# Antibody Fv variants against a DUF2507 domain-containing protein

The target was a DUF2507 domain-containing protein: MSNNNTVFPISQLTDLQSSGAGYDILRYLGLPELLGAESNTLLYFLGRNLARKFEFDSLEDIAHLFEQLGWGYLEIIKEKKETITFQLMSDALVQRLKAPIDTEFRLEAGFLAEAFQRIDNSDCECTEEINRKLFLVQFTIHRV

The starting Fv, numbered sequentially along each chain, was: VH: QVQLQESGPGLVKPSQTLSLTCSFSGFSIDDLEGSLGWIRQPSGKGLEWLAYILTDRYTNYNPSLKSRLTISKDTSKNQVSLKITSVTAADTAVYFCARITVTEISYWGQGTLVTVSS VL: DIQMTQSTSSLSASVGDRVTITCRASQRISMPLAWYQQKPGKAVKLLIYYASHLESGVPSRFSGSGSGTDYTLTISSLQQEDFATYFCQQLYGTPKTFGQGTKLEIK

Predicted starting complex, target first:
Amino acid sequence: MSNNNTVFPISQLTDLQSSGAGYDILRYLGLPELLGAESNTLLYFLGRNLARKFEFDSLEDIAHLFEQLGWGYLEIIKEKKETITFQLMSDALVQRLKAPIDTEFRLEAGFLAEAFQRIDNSDCECTEEINRKLFLVQFTIHRV
Amino acid sequence: QVQLQESGPGLVKPSQTLSLTCSFSGFSIDDLEGSLGWIRQPSGKGLEWLAYILTDRYTNYNPSLKSRLTISKDTSKNQVSLKITSVTAADTAVYFCARITVTEISYWGQGTLVTVSS
Amino acid sequence: DIQMTQSTSSLSASVGDRVTITCRASQRISMPLAWYQQKPGKAVKLLIYYASHLESGVPSRFSGSGSGTDYTLTISSLQQEDFATYFCQQLYGTPKTFGQGTKLEIK
């Protein structure tokens, strides 16, 4: 049972560490099987809900949280009137893209959409594109 | 065709504000590859990344210097500026303007020496 | 911050030699590592980006390799114009830090 208004203390997260492929197996094999055909949609909304459990006021806060969650280094790379593009890099991301697993970033996209919406004060959605040549992910925030 | 030219004061007294300007041509600052930034090198020492700017709302600063740095751009003049407040002798360096992408610094200016001395 | 270490600050070599310069990161980085050449009175020049990609116009005697924490720049047959200082830089994390530099000198 989730508590939508619970703010998790970040300091407790730094002491919680796992090793091995357990996260990857759960995230990329287990959850899609459990969630079924709608897994990408459900993961996106799960990401939005998870973002609501944290406080942040700036892009710097969002990027810091991505690092703390072990998702990697998030950096804005382009802004247009109706879109903003981010890049995500991590060693884990590189290893996943090289491994024979079906990798997706729907959870991160939903998280980023919600987090950015809160600091931008506009309705936001997020799409992603995997760059397999450079082993990175670009997220595009669309203002609605 | 890409051209970056730094200009600066040459000599600055301690506690004053150091102001640098980079004039550029040969690319659009509004593109993905259009970020400009500043790097410095004290004499005989290594390179230190200072800041870059993508838009008025999106700047990135070296955390150890963040409280003293301000980067800004003027697209009508094709210029990016850096200000460093409360300078000391430790701020004496060659300052480079650079075009920064996500994977490399694709182009460097020639650098301008700034000396902080009484 | 991710620290980049070039353990050799100065290296002497002769024209025609094969030279290897190393760079070590304080943590694993993915592939966005660049190598630069700096000569007195000249603009800094990009040689290698993304660990192993040769920049357009750079001679093929230059090559880069490595992954994880250990990266190298190799000059297969040293030329007179290659005597310079060489820096690595990681662009994986923030801030985008540089190695201390390795000065390559005539023996």

All structures and outcomes were computed rather than measured, with binding judged by how a structure prediction model scored each interface.

## Light S30->A

Light S30->A was superior to the start by the score and became the running best. In CDR-L1, the serine had grazed target M89, S90 and V94, and the alanine lay just as loosely by target S90, D91 and V94. These faint contacts did not explain the gain.

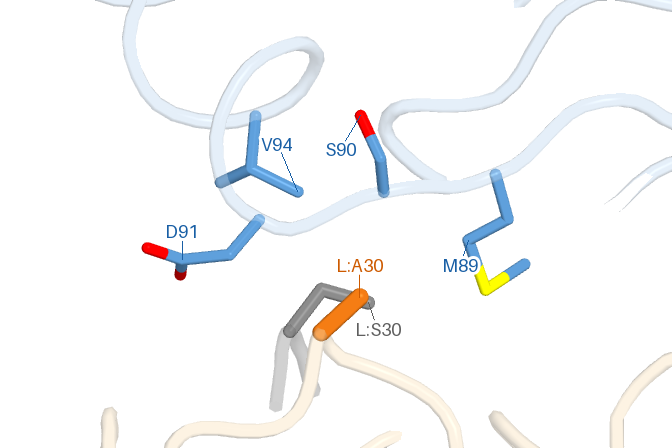
Light S30->A near target S90, D91 and V94, with the old side chain gray, the new one orange and target residues blue. Only one of the repeated predictions is pictured each time, with dashes for its possible hydrogen bonds; the discussion ignores those that don't recur across predictions.

## Heavy G34->F and light Y92->F

Pairing heavy G34->F with light Y92->F gave an inferior score. In CDR-L3, phenylalanine still rested on target Y73 and S90, but lost the tyrosine's contact with M89 and hydrogen bond to the D91 backbone. Heavy position 34 only skimmed target I77 either way. The missing hydroxyl may have mattered, though neither mutation was tested alone.

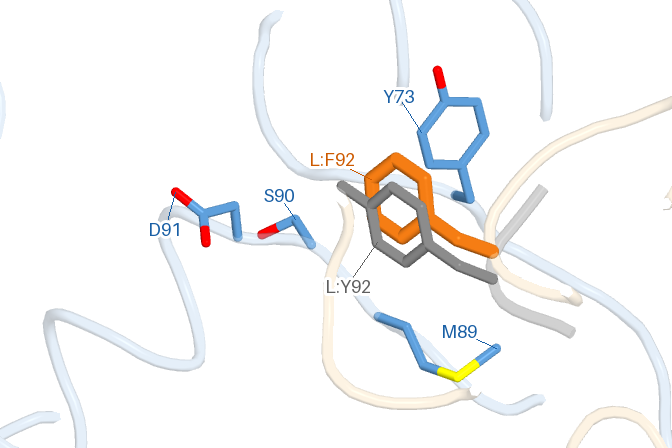
Light Y92->F beside target Y73, M89, S90 and D91.

## Heavy T55->S and R57->G

By the score, heavy T55->S with R57->G was far inferior. In CDR-H2, the threonine had leaned on target E79, while the arginine formed a salt bridge with target D120. The model could not place this candidate reliably, so losing those contacts was only a possible cause.

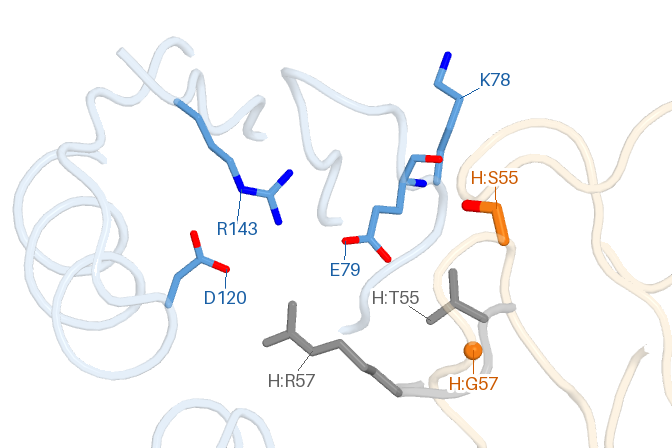
Heavy T55->S and R57->G, overlaid on the earlier pose, near target E79, D120 and R143.

## Light M31->L

Light M31->L scored about level with the running best and was not kept. The CDR-L1 methionine had brushed target V94, whereas leucine settled against target F135, a hydrophobic contact that brought no clear benefit.

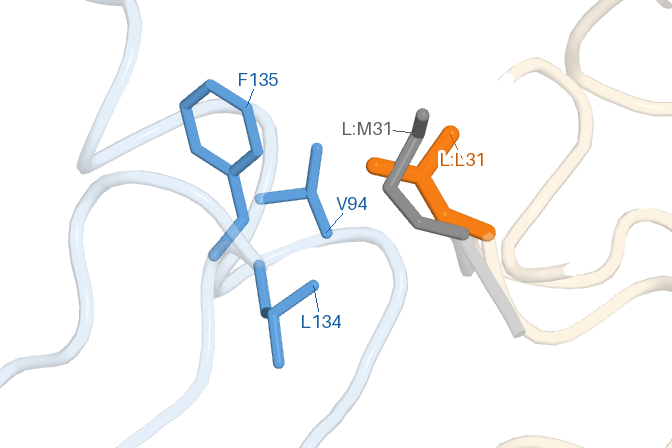
Light M31->L with target V94, L134 and F135.

## Heavy Y58->K and light Y92->K

The candidate carrying heavy Y58->K and light Y92->K was far inferior by the score. The heavy tyrosine had covered target L59, I76 and E79, and the light one target Y73, M89 and S90. Charged lysines probably suited these partly nonpolar patches poorly, but the pose was too uncertain to reveal new contacts.

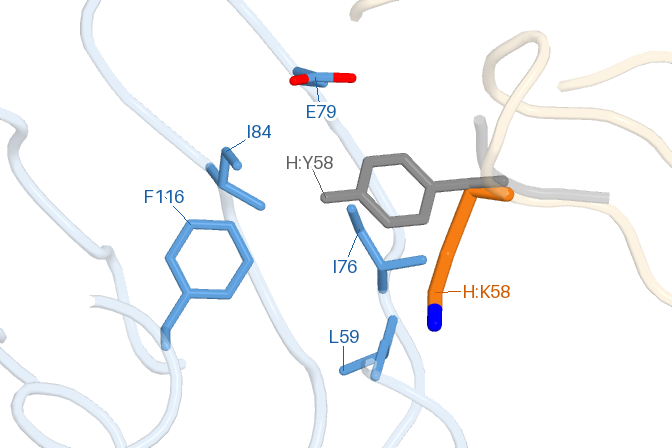
Heavy Y58->K, overlaid on the earlier pose, near target L59, I76 and E79.

## Light P32->W and T94->K

Together, light P32->W and T94->K were superior by the score, and both were carried forward. Proline had touched only target M89, while tryptophan also reached the hydrophobic V94, F135 and L136. In CDR-L3, lysine lay against the acidic target E75, where threonine had lacked a lasting partner. Elsewhere, heavy T103 met target L134, and heavy Y52 lost its hydrogen bond to target E75. Either mutation could have supplied the gain.

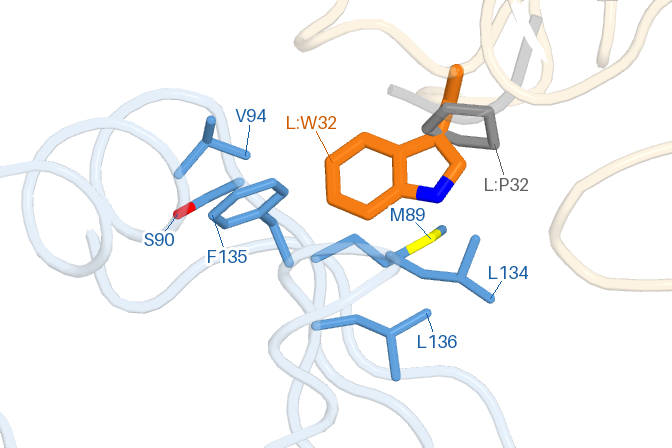
Light P32->W among target M89, V94, F135 and L136.

## Heavy E104->G, light M31->L and light W32->A

Heavy E104->G with light M31->L and W32->A earned a superior score and became the running best. Alanine retained only target M89, while leucine took over V94 and F135, so the neighbors appeared to share the hydrophobic patch. Heavy position 104, in CDR-H3, made no stable contact before or after.

Heavy E33 gained a salt bridge to target K78 and heavy Y52 regained its hydrogen bond, while light Y92 lost its bond to target D91. No single mutation could be credited.

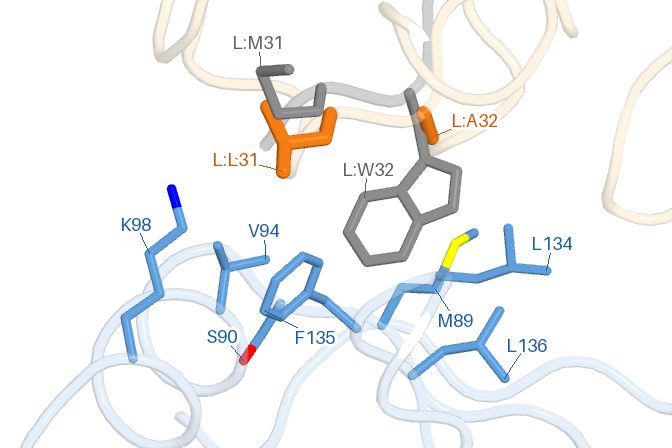
Light M31->L and W32->A near target M89, V94 and F135.

## Light L31->N and Y50->I

Light L31->N plus Y50->I left the score essentially unchanged and was not adopted. Asparagine gave up target F135 and only grazed V94. In CDR-L2, isoleucine still touched target L134, but lost M89, L136 and the hydrogen bond to the L134 backbone. New contacts from heavy V102 and T103 to target L136 and L134 may have compensated.

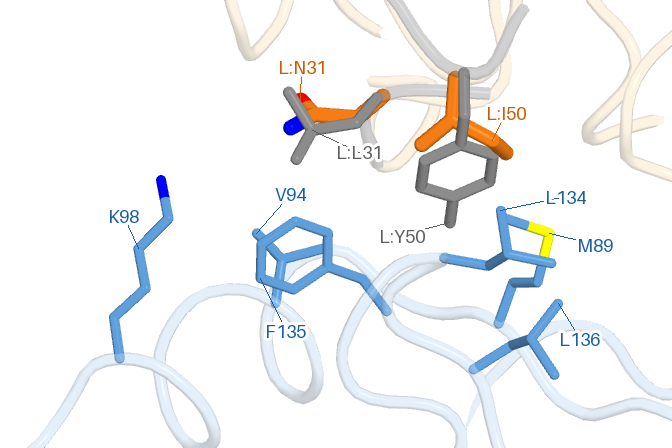
Light L31->N and Y50->I beside target M89, V94, L134, F135 and L136.

## Heavy Y58->N, light R28->K and light L91->I

With heavy Y58->N, light R28->K and light L91->I, the score was comparable, and the running best stood. Asparagine lost target L59 but kept I76 and hydrogen-bonded to E79. Lysine preserved the salt bridge to target D91, suggesting that either positive residue served. Light position 91 remained at the fringe of target M89.

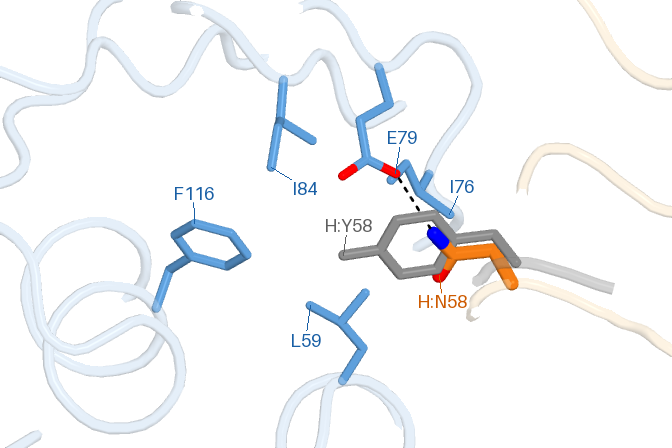
Heavy Y58->N with target L59, I76 and E79.

## Heavy Y52->K, L54->K and T55->Y

Heavy Y52->K, L54->K and T55->Y proved far inferior by the score. Heavy K52 replaced a hydrogen bond to target E75 with a salt bridge, but heavy K54 abandoned the leucine's contacts with target I76, I77 and K78. Heavy Y55 touched target E79 without the threonine's hydrogen bond. A poorer fit along this strand probably outweighed the new charge pair.

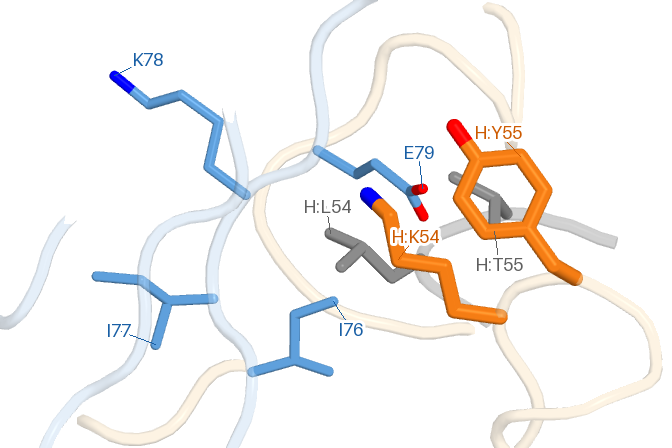
Heavy L54->K and T55->Y along target I76, I77, K78 and E79.

## Light A30->S, H53->Y and Y92->F

The score ranked light A30->S, H53->Y and Y92->F inferior to the running best. Serine added hydrogen bonds to the target backbone at S90 and D91, tyrosine added target L134, and phenylalanine kept its predecessor's partners. However, light L31 came away from target V94 and F135, which may have cost more than those additions returned.

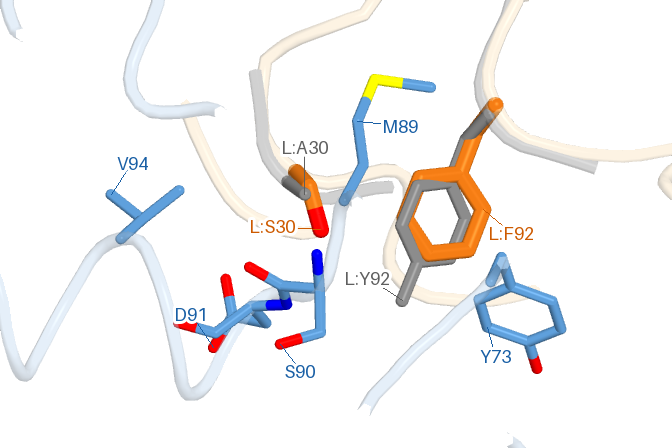
Light A30->S and Y92->F near target Y73, S90, D91 and V94.

## Heavy R57->G and Y58->R

Combining heavy R57->G and Y58->R produced a far inferior score. Glycine lost the salt bridge to target E79, and the new arginine took it over but let go of target I76. Heavy D56 now sat near the like-charged target E79, and heavy E33 and L54 lost interactions with target K78. Moving the positive charge along the loop apparently could not replace the original arrangement.

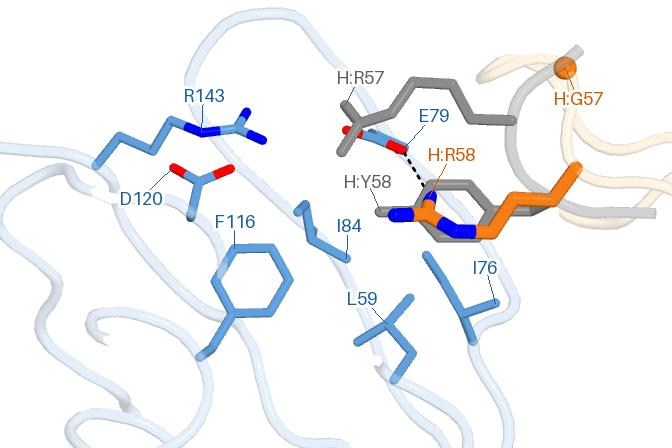
Heavy R57->G and Y58->R among target L59, I76, E79 and D120.

## Heavy L54->S

Heavy L54->S was roughly equal by the score and was not retained. Leucine had spanned target I76, I77 and K78, whereas serine touched I77 and hydrogen-bonded to the I76 backbone. That bond, with new contacts from heavy R57 to target F116 and D120, may have offset the lost bulk.

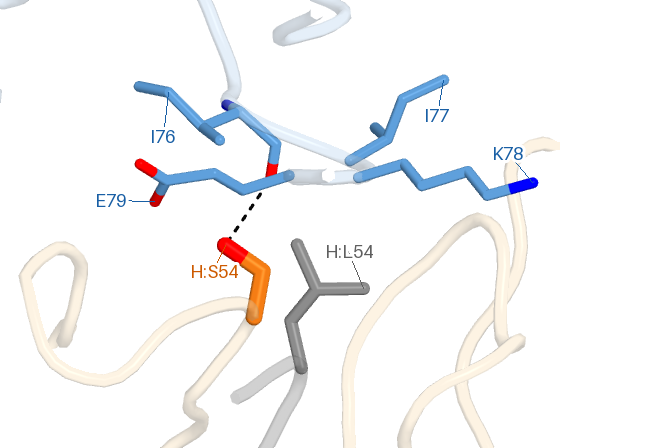
Heavy L54->S beside target I76, I77 and K78.

## Heavy L54->P, light A30->S and light Y92->F

Heavy L54->P with light A30->S and Y92->F was inferior by the score. Proline kept only target I76, and both the heavy E33 salt bridge to target K78 and the heavy T55 hydrogen bond to target E79 disappeared. Serine again bonded to the target backbone, and phenylalanine held the tyrosine's contacts. Proline may have distorted CDR-H2, but both light mutations had already appeared in an inferior candidate.

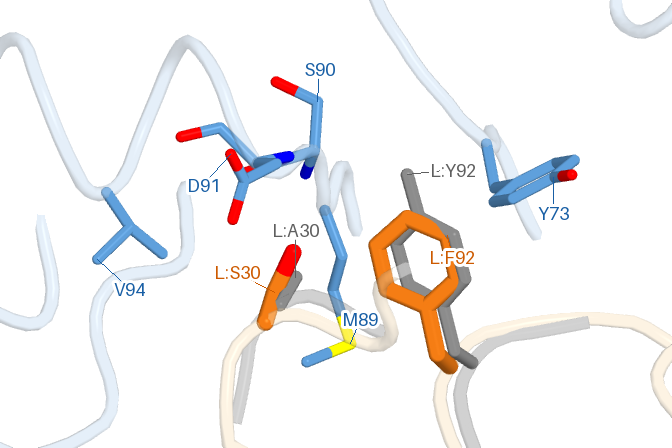
Light A30->S and Y92->F with target Y73, M89, S90 and D91.

## Light H53->Y, G93->S and P95->S

Light H53->Y, G93->S and P95->S scored on a par with the running best, which stayed in place. Tyrosine kept the histidine's hydrogen bond to the target K133 backbone and added L134. Light S93 newly reached target Y73, while light position 95 still had no stable partner. Light L31 and Y49 lost target V94 and L134 respectively, perhaps canceling the gains.

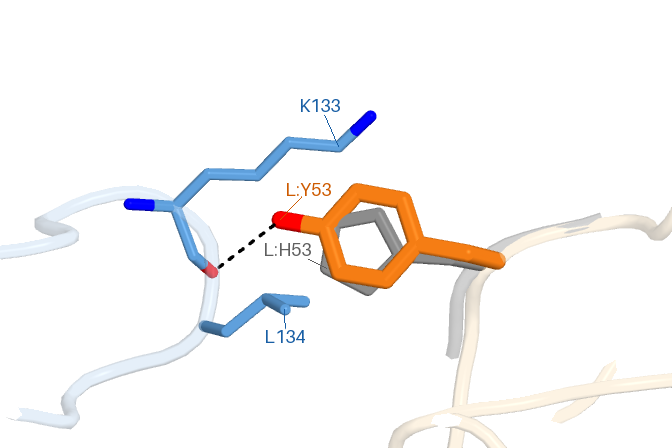
Light H53->Y beside target K133 and L134.

## The overall best

The best design differed from the start by heavy E104->G and light S30->A, M31->L, P32->A and T94->K. It was far superior to the start by the score, and its interface was predicted with moderate confidence.

Its sequence was: VH: QVQLQESGPGLVKPSQTLSLTCSFSGFSIDDLEGSLGWIRQPSGKGLEWLAYILTDRYTNYNPSLKSRLTISKDTSKNQVSLKITSVTAADTAVYFCARITVTGISYWGQGTLVTVSS VL: DIQMTQSTSSLSASVGDRVTITCRASQRIALALAWYQQKPGKAVKLLIYYASHLESGVPSRFSGSGSGTDYTLTISSLQQEDFATYFCQQLYGKPKTFGQGTKLEIK

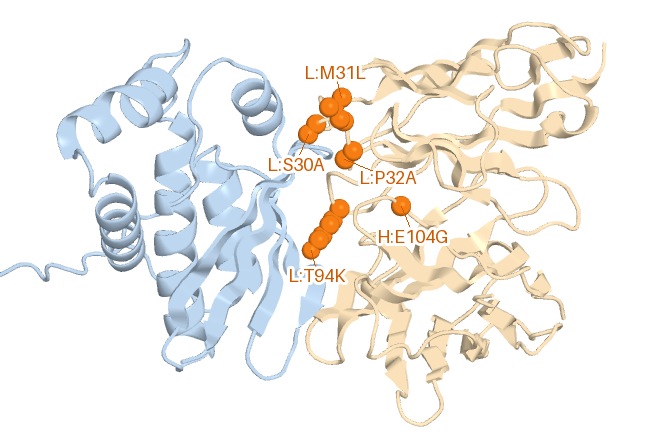
The final complex, with the target pale blue, the binder pale orange and side chains differing from the start as orange spheres.

## What the predictions favored

Along the target strand from E75 to E79, the predictions favored complementary charges and close packing. Light K96 paired with target E75, heavy E33 with K78, and heavy R57 with E79, supported by hydrogen bonds from heavy Y52 and T55. Heavy positions 54 and 58 accepted either their leucine and tyrosine or smaller residues that hydrogen-bonded to the strand.

Around target M89, V94 and F135, the favored light chain offered nonpolar A30, L31 and A32, although asparagine at 31 was tolerated in one combination. It also placed a positive residue at 28 against target D91, and tyrosine at 92 against target Y73.

The predictions argued against glycine at heavy 57, lysine or proline at heavy 54, a positive charge at heavy 58, serine at light 30 and replacing light Y92. Of these, only the preference for alanine over serine at light 30 was isolated, and the rest were inferred from combined mutations.